The target is the bacterial RQC P-site tRNA stabilizing factor: MRLDKYLKVSRIVKRRTVANELCDAKHVSVNGKVARASLEIKEGDVIEVSAGGAKRQYKVLKVAENATKEGAADLFEAL

The starting design is a 78-residue minibinder: SEREVEEYVKDLLEILERIASRIESKEIRRKLRKKFSVEVLRRRIRRALKRGEAFDAFFEILDEMRKFAEREIKKAAQ

The predicted pose of the binder on its target:
């Protein structure tokens, strides 16, 4: 699954186009490396999102094509 | 701090310009920049920082930028 789609399905980011913009602007890293929106996400990956000097990290637990609002939080562990 | 405000605003403005660069219409670009001016962004981020919500506000503002641009493009196509 593409990184930008994972960010949207997991509801870390509301819109896929915003997830894509964040990746293009180098605000998203995976396993310590700045990641393109097209990066294939795998279980165990650590996603980091940065803004304004602050950072949030998410460990990928599950990769699913769809999730409900309630189920989306089960796709990752916020670190 | 005002330094934190400026860092969030700098990041928001960079992404705003990336969005604007893909819009052909000068009128839509002008509307986008007016709605999300430096002063509007500073005010919103400053308020969000006081509440400990600046990181979340960053994403909300980006979503609004994208939604506004999409709405204006749709209106112009009618």
């Amino acid at each position: 699954m593409r990184l930008d789609k994972y960010l949207k399905v997991s509801r870390i980011v509301k819109r896929r186009t915003v997830a894509n913009e964040l990746c293009d602007a180098k605000h998203v890293s995976v396993n310590g490396k700045v990641a393109r929106a097209s990066l294939e996400i795998k279980e165990g990956d650590v996603i980091e999102v940065s803004a304004g000097g602050a950072k949030r990290q998410y460990k990928v637990l599950k990769v699913a094509e769809n999730a409900t609002k309630e189920g989306a939080a089960d796709l990752f562990e916020a670190l | 701090s005002e330094r934190e405000v400026e860092e969030y605003v700098k990041d928001l403005l960079e992404i705003l310009e990336r969005i604007a660069s893909r819009i052909e219409s000068k009128e839509i670009r002008r509307k986008l920049r007016k709605k999300f001016s430096v002063e509007v962004l500073r005010r919103r981020i400053r308020r969000a920082l006081k509440r400990g919500e600046a990181f979340d506000a960053f994403f909300e503002i980006l979503d609004e930028m994208r939604k506004f641009a999409e709405r204006e493009i749709k209106k112009a196509a009618q």

The site comprises a target helix bearing T17, V18, E21, L22, D24 and A25, loop residues including K14, R15 and H27, and two strands spanning V49 to R56 that turn at G52. The binder meets it with helices 1 and 4. All structures and binding outcomes here are computed predictions, and however reasonable they look, none has been measured. Each mutant is made from, and compared with, the working design, meaning the best so far.

Problem: What does D11->A, in binder helix 1, do to the starting design?

Solution: It gives a poorer predicted binder. D11 rests against target H27 and hydrogen-bonds to the backbone of target G52. Alanine hardly reaches H27 and has no side-chain oxygen to accept that bond, which probably explains the loss. D11 stays.

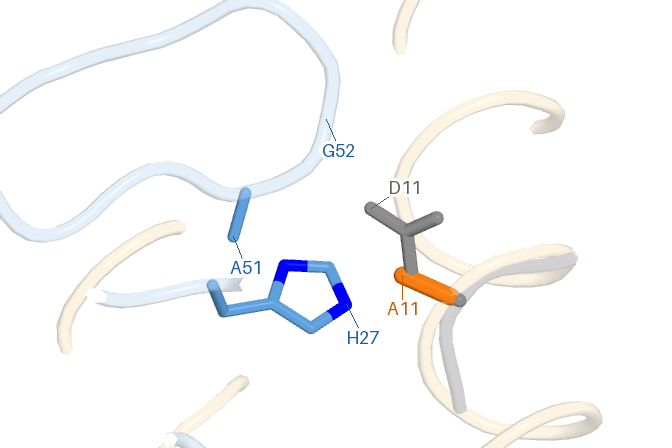
D11->A beside target H27, A51 and G52, with the old side chain in gray, the new one in orange and target residues in blue. Only one of the repeated predictions is pictured each time, with dashes for its possible hydrogen bonds; the text follows the consensus of the predictions, so the two can differ.

Problem: How does E7->N/K67->R, with one mutation in each contacting helix, fare?

Solution: This mutant is a better predicted binder and becomes the working design. N7 lies against target G52, as the glutamate does. R67 packs against target R15, which the lysine only grazes, although this brings two positive charges close. Nearby contacts shift too: binder I15 gains target E21, while binder R66 leaves target T17 and V18. Neither mutation can be credited separately.

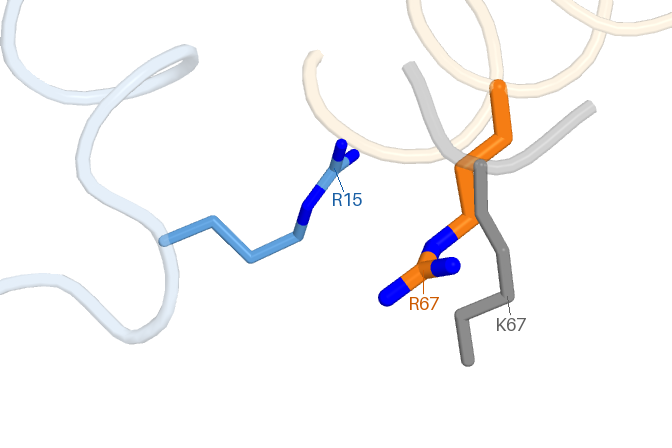
K67->R next to target R15.

Problem: What follows from trimming the new asparagine with N7->A?

Solution: Predicted binding is about the same, so N7 remains. Alanine still touches target G52, suggesting that this contact has no need of the amide.

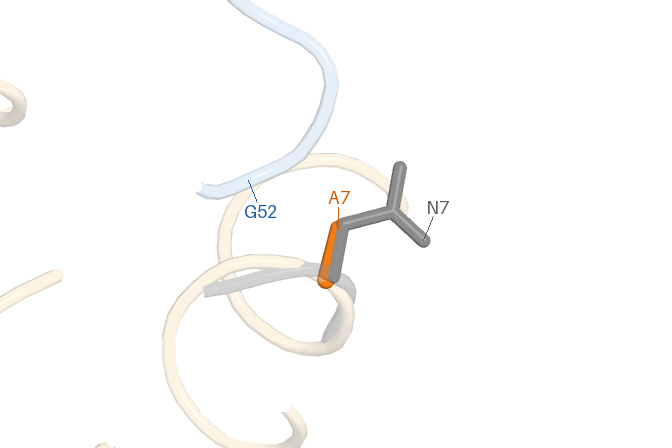
N7->A next to target G52.

Problem: How does D11->V/D56->P/R67->Q compare with the working design?

Solution: It is a far poorer predicted binder and is dropped. V11 keeps contact with target H27 but loses the hydrogen bond to G52. P56 gives up a salt bridge to target R56, and proline may also disturb helix 4. Q67 scarcely reaches target R15. Any of these losses could contribute.

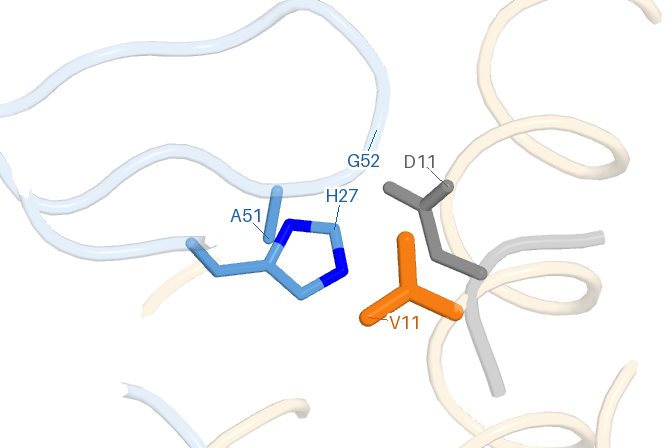
D11->V with target H27, A51 and G52.

Problem: I15->W/F59->Y enlarges a side chain on each contacting helix. What is the effect?

Solution: The result is a far poorer predicted binder, and neither mutation is kept. I15 sits against target E21 and A25; tryptophan adds L22 and H27, hydrogen-bonding to the latter. Y59 retains the phenylalanine's contacts with target L22 and V49 and bonds to the S50 backbone. These gains do not explain the outcome. Crowding might, since binder D11 loses its packing with target H27 and binder R18 its bond to the target D24 backbone.

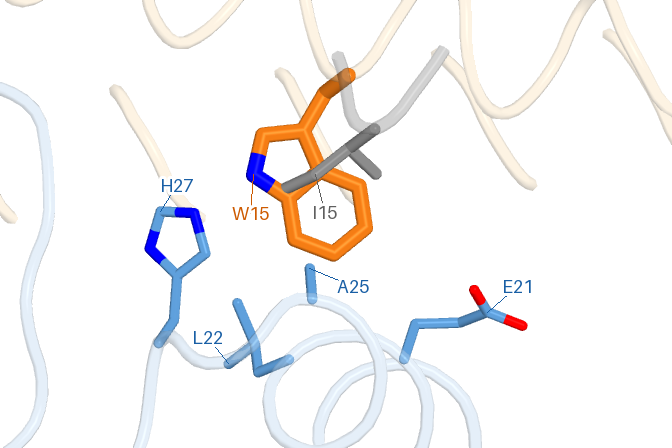
I15->W among target E21, L22, A25 and H27.

Problem: What happens when D11->T/I15->R/R67->D rearranges the binder's charges?

Solution: The mutant is a much poorer predicted binder and is set aside. D67 turns a like-charge pairing with target R15 into a salt bridge, but T11 lacks the bond to target G52. The arginine at binder position 15 keeps target A25 and loses E21, while binder R18 comes away from target D24 and A25. The losses along helix 1 seem to outweigh the new charge pair.

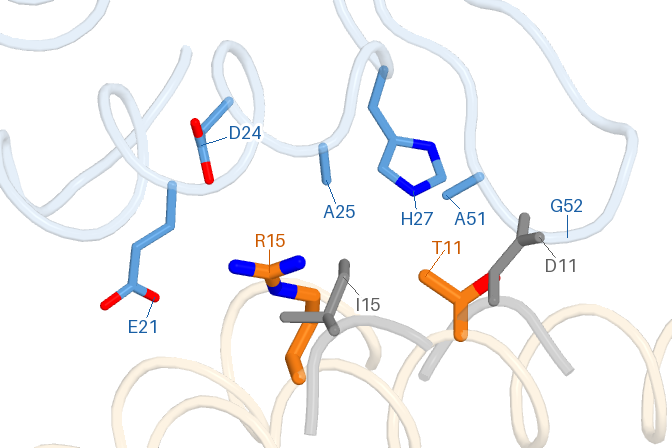
I15->R and D11->T with target E21, D24, A25, H27, A51 and G52.

Problem: Y8->L/R18->L puts two leucines into helix 1. How does it do?

Solution: A poorer predicted binder results, leaving the working design unchanged. L8 preserves the tyrosine's contacts with target A51 and G52. L18 touches target E21, but the arginine's packing against D24 and A25 and its bond to the D24 backbone are gone. Position 18 looks the likelier cause, though it is not tested alone.

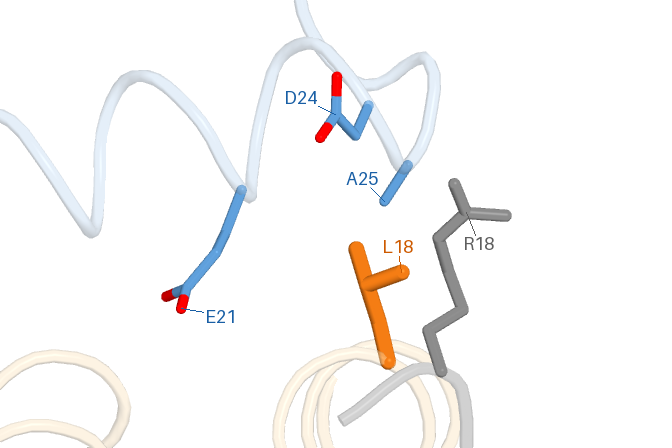
R18->L beside target E21, D24 and A25.

Problem: What is expected of N7->T/L62->K?

Solution: It is a far poorer predicted binder and is discarded. In the working design, N7 touches target G52, and L62 in helix 4 covers target V18 and L22. The mutant cannot be placed reliably on the target, so its contacts are unknown. One plausible reason is the cost of burying a charged lysine against that nonpolar patch.

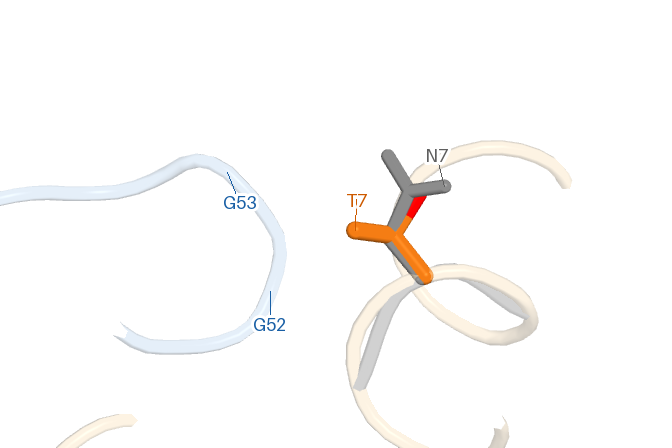
N7->T near target G52 and G53, with the mutant overlaid on the earlier design's pose.

Problem: How does I15->A perform by itself?

Solution: Alanine makes a poorer predicted binder, so I15 stays. Where isoleucine fits against target E21 and A25, the methyl group only brushes E21. It probably leaves the space beside the target helix underfilled.

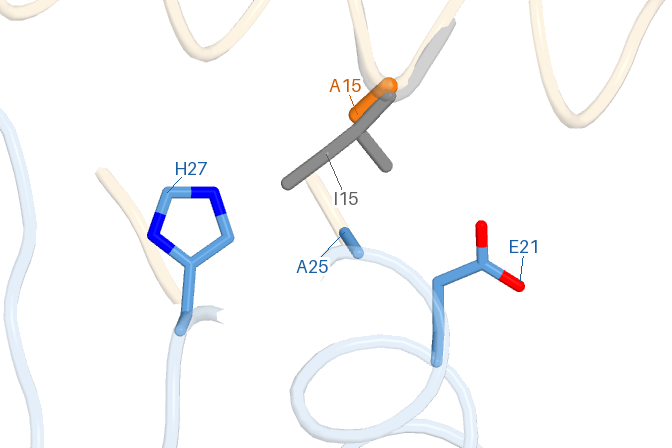
I15->A with target E21, A25 and H27.

Problem: What do the two valines of I15->V/D63->V do?

Solution: Together they yield a poorer predicted binder and are not carried forward. V15, one carbon smaller than isoleucine, has only glancing contact with target E21 and A25. V63, in helix 4, touches target R15 but cannot replace the aspartate's salt bridge to it. Looser packing and the missing charge pair may both matter.

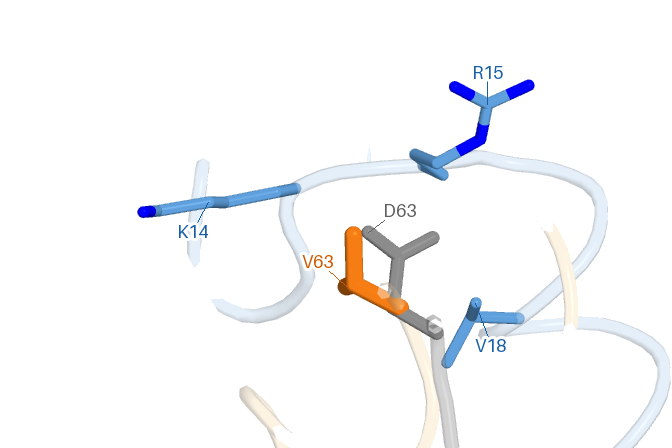
D63->V near target K14, R15 and V18.

Problem: Where does Y8->V/D11->T/R66->H stand against the working design?

Solution: This is a far poorer predicted binder, and the working design stands. V8 nearly loses the tyrosine's contacts with target A51 and G52, and T11 again lacks the G52 bond, so the hold on the target's turn probably loosens. H66 trades a salt bridge with target E21 for contact with V18; its share in the outcome is unclear.

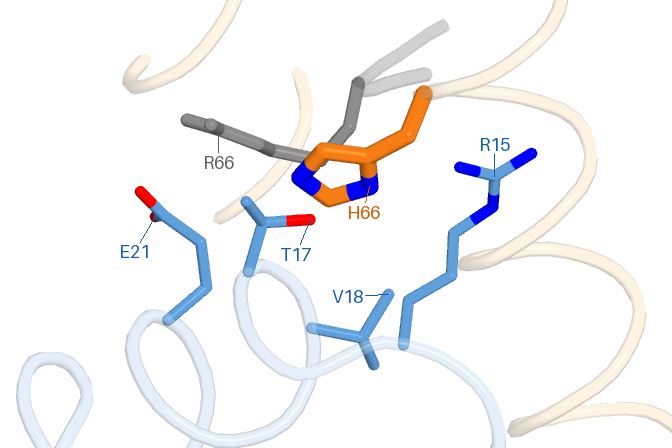
R66->H with target R15, T17, V18 and E21.

Problem: F55->Y/F58->H/R66->L changes only helix 4. What is the outcome?

Solution: The mutant is about as good a predicted binder as the working design, which is retained. F55 lies across target V49, S50, A51, A54, K55 and R56. Tyrosine packs against only A51, A54 and R56, but hydrogen-bonds to the V49 backbone. H58 keeps the contact with target A51, and L66 exchanges the salt bridge to target E21 for packing against T17 and V18. A level result can conceal opposing effects.

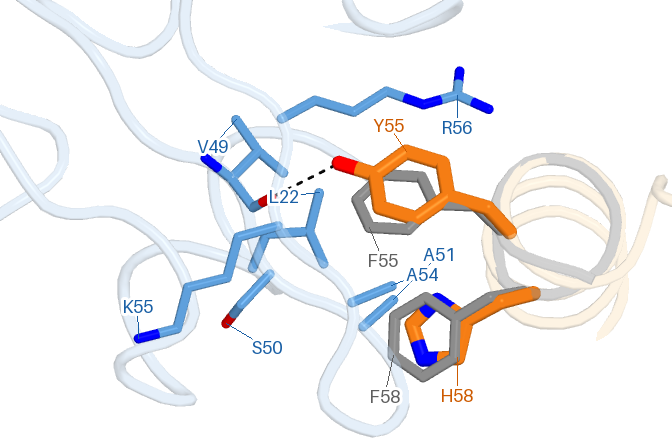
F55->Y and F58->H with target L22, V49, S50, A51, A54, K55 and R56.

Problem: What does R66->L do alone?

Solution: It produces a better predicted binder, now the working design. Leucine settles against target T17 and V18, whose methyl groups likely suit a nonpolar partner. Target E21 loses its salt bridge with binder R66 but forms one with binder R18. By comparison, F55->Y/F58->H appears to cancel this gain in the previous mutant.

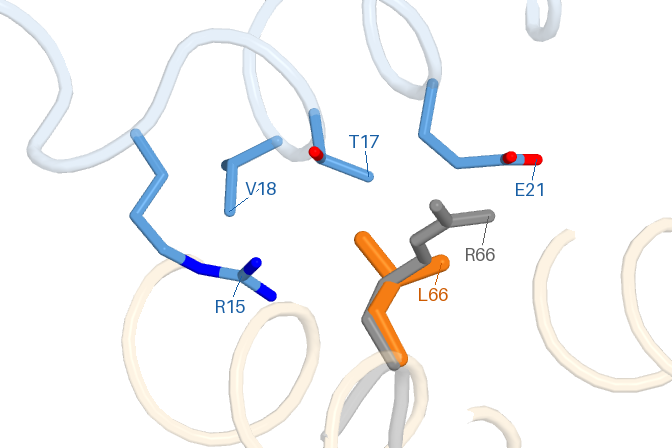
R66->L with target R15, T17, V18 and E21.

Problem: With L66 in place, what is the effect of N7->A?

Solution: Once again the mutant is neither a better nor a poorer predicted binder to any clear degree. Both side chains touch target G52, and the working design keeps N7.

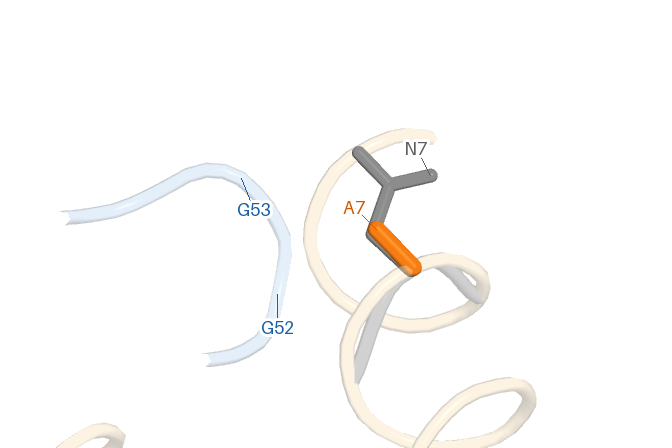
N7->A beside target G52 and G53.

Problem: How does the binder respond to the smaller side chains of Y8->I/L62->V?

Solution: Predicted binding is essentially unchanged, and the pair is not adopted. I8 only skims target A51 and G52, where tyrosine packs. L62 at this stage contacts target V18, E21 and L22, whereas valine keeps just E21. Neighbours may compensate: binder F58 gains target L22 and H27, and binder I19 gains target E21.

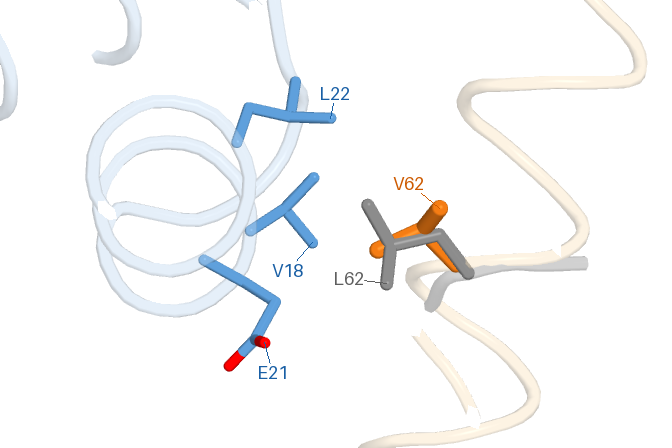
L62->V near target V18, E21 and L22.

Problem: What comes of N7->A/F59->L/L62->V?

Solution: The combination is a better predicted binder and becomes the working design. A7 still meets target G52. L59 replaces the phenylalanine's packing against target L22 and V49 with faint contacts to I12, V13 and L22, and V62 only grazes target V18 and E21. These lighter contacts do not themselves explain the gain. Smaller side chains may let helix 4 settle differently, since binder F58 now reaches target L22 and binder E60 forms a salt bridge with target K14. No single mutation can take the credit.

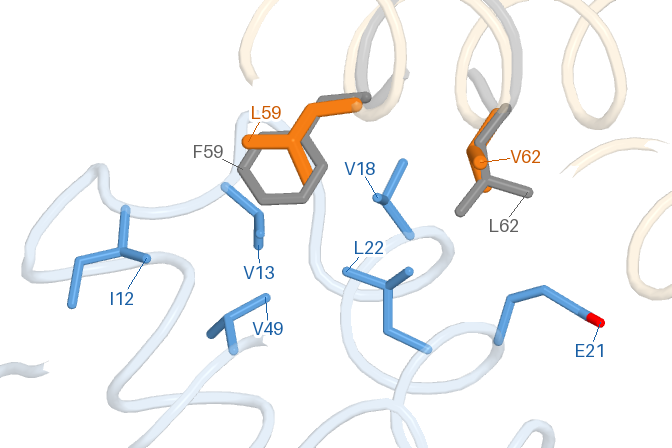
F59->L and L62->V with target I12, V13, V18, E21, L22 and V49.

The best design overall carries E7->A/F59->L/L62->V/R66->L/K67->R and is a far better predicted binder than the start, with a confidently modelled interface: SEREVEAYVKDLLEILERIASRIESKEIRRKLRKKFSVEVLRRRIRRALKRGEAFDAFLEIVDEMLRFAEREIKKAAQ

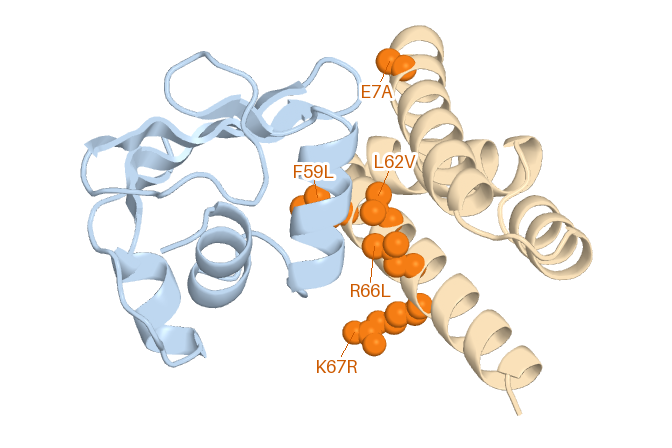
The whole final complex, with the target in pale blue, the binder in pale orange and side chains that differ from the start as orange spheres.

On binder helix 1, the predictions favor an aspartate at 11 to bond with the target G52 backbone, a medium-sized nonpolar isoleucine at 15 against target E21 and A25, and probably an arginine at 18 to engage target E21 and the D24 backbone. Position 7 accepts alanine or asparagine. Y8 covers the target's turn, although a mutant with isoleucine there holds level.

On helix 4, they favor a nonpolar face: phenylalanines at 55 and 58 against the target strands and L22, the modest side chains L59 and V62 in combination, and, with the most direct support, leucine at 66 against target T17 and V18. Acidic residues border this face, with binder D56 paired to target R56, E60 to target K14, and D63 and E70 to target R15.

The predictions argue most directly against alanine at binder positions 11 and 15. On the less certain evidence of combined mutations, they also discourage valine or threonine at 11, a smaller, bulkier or charged residue at 15, proline at 56, lysine at 62 and loss of the acid at 63.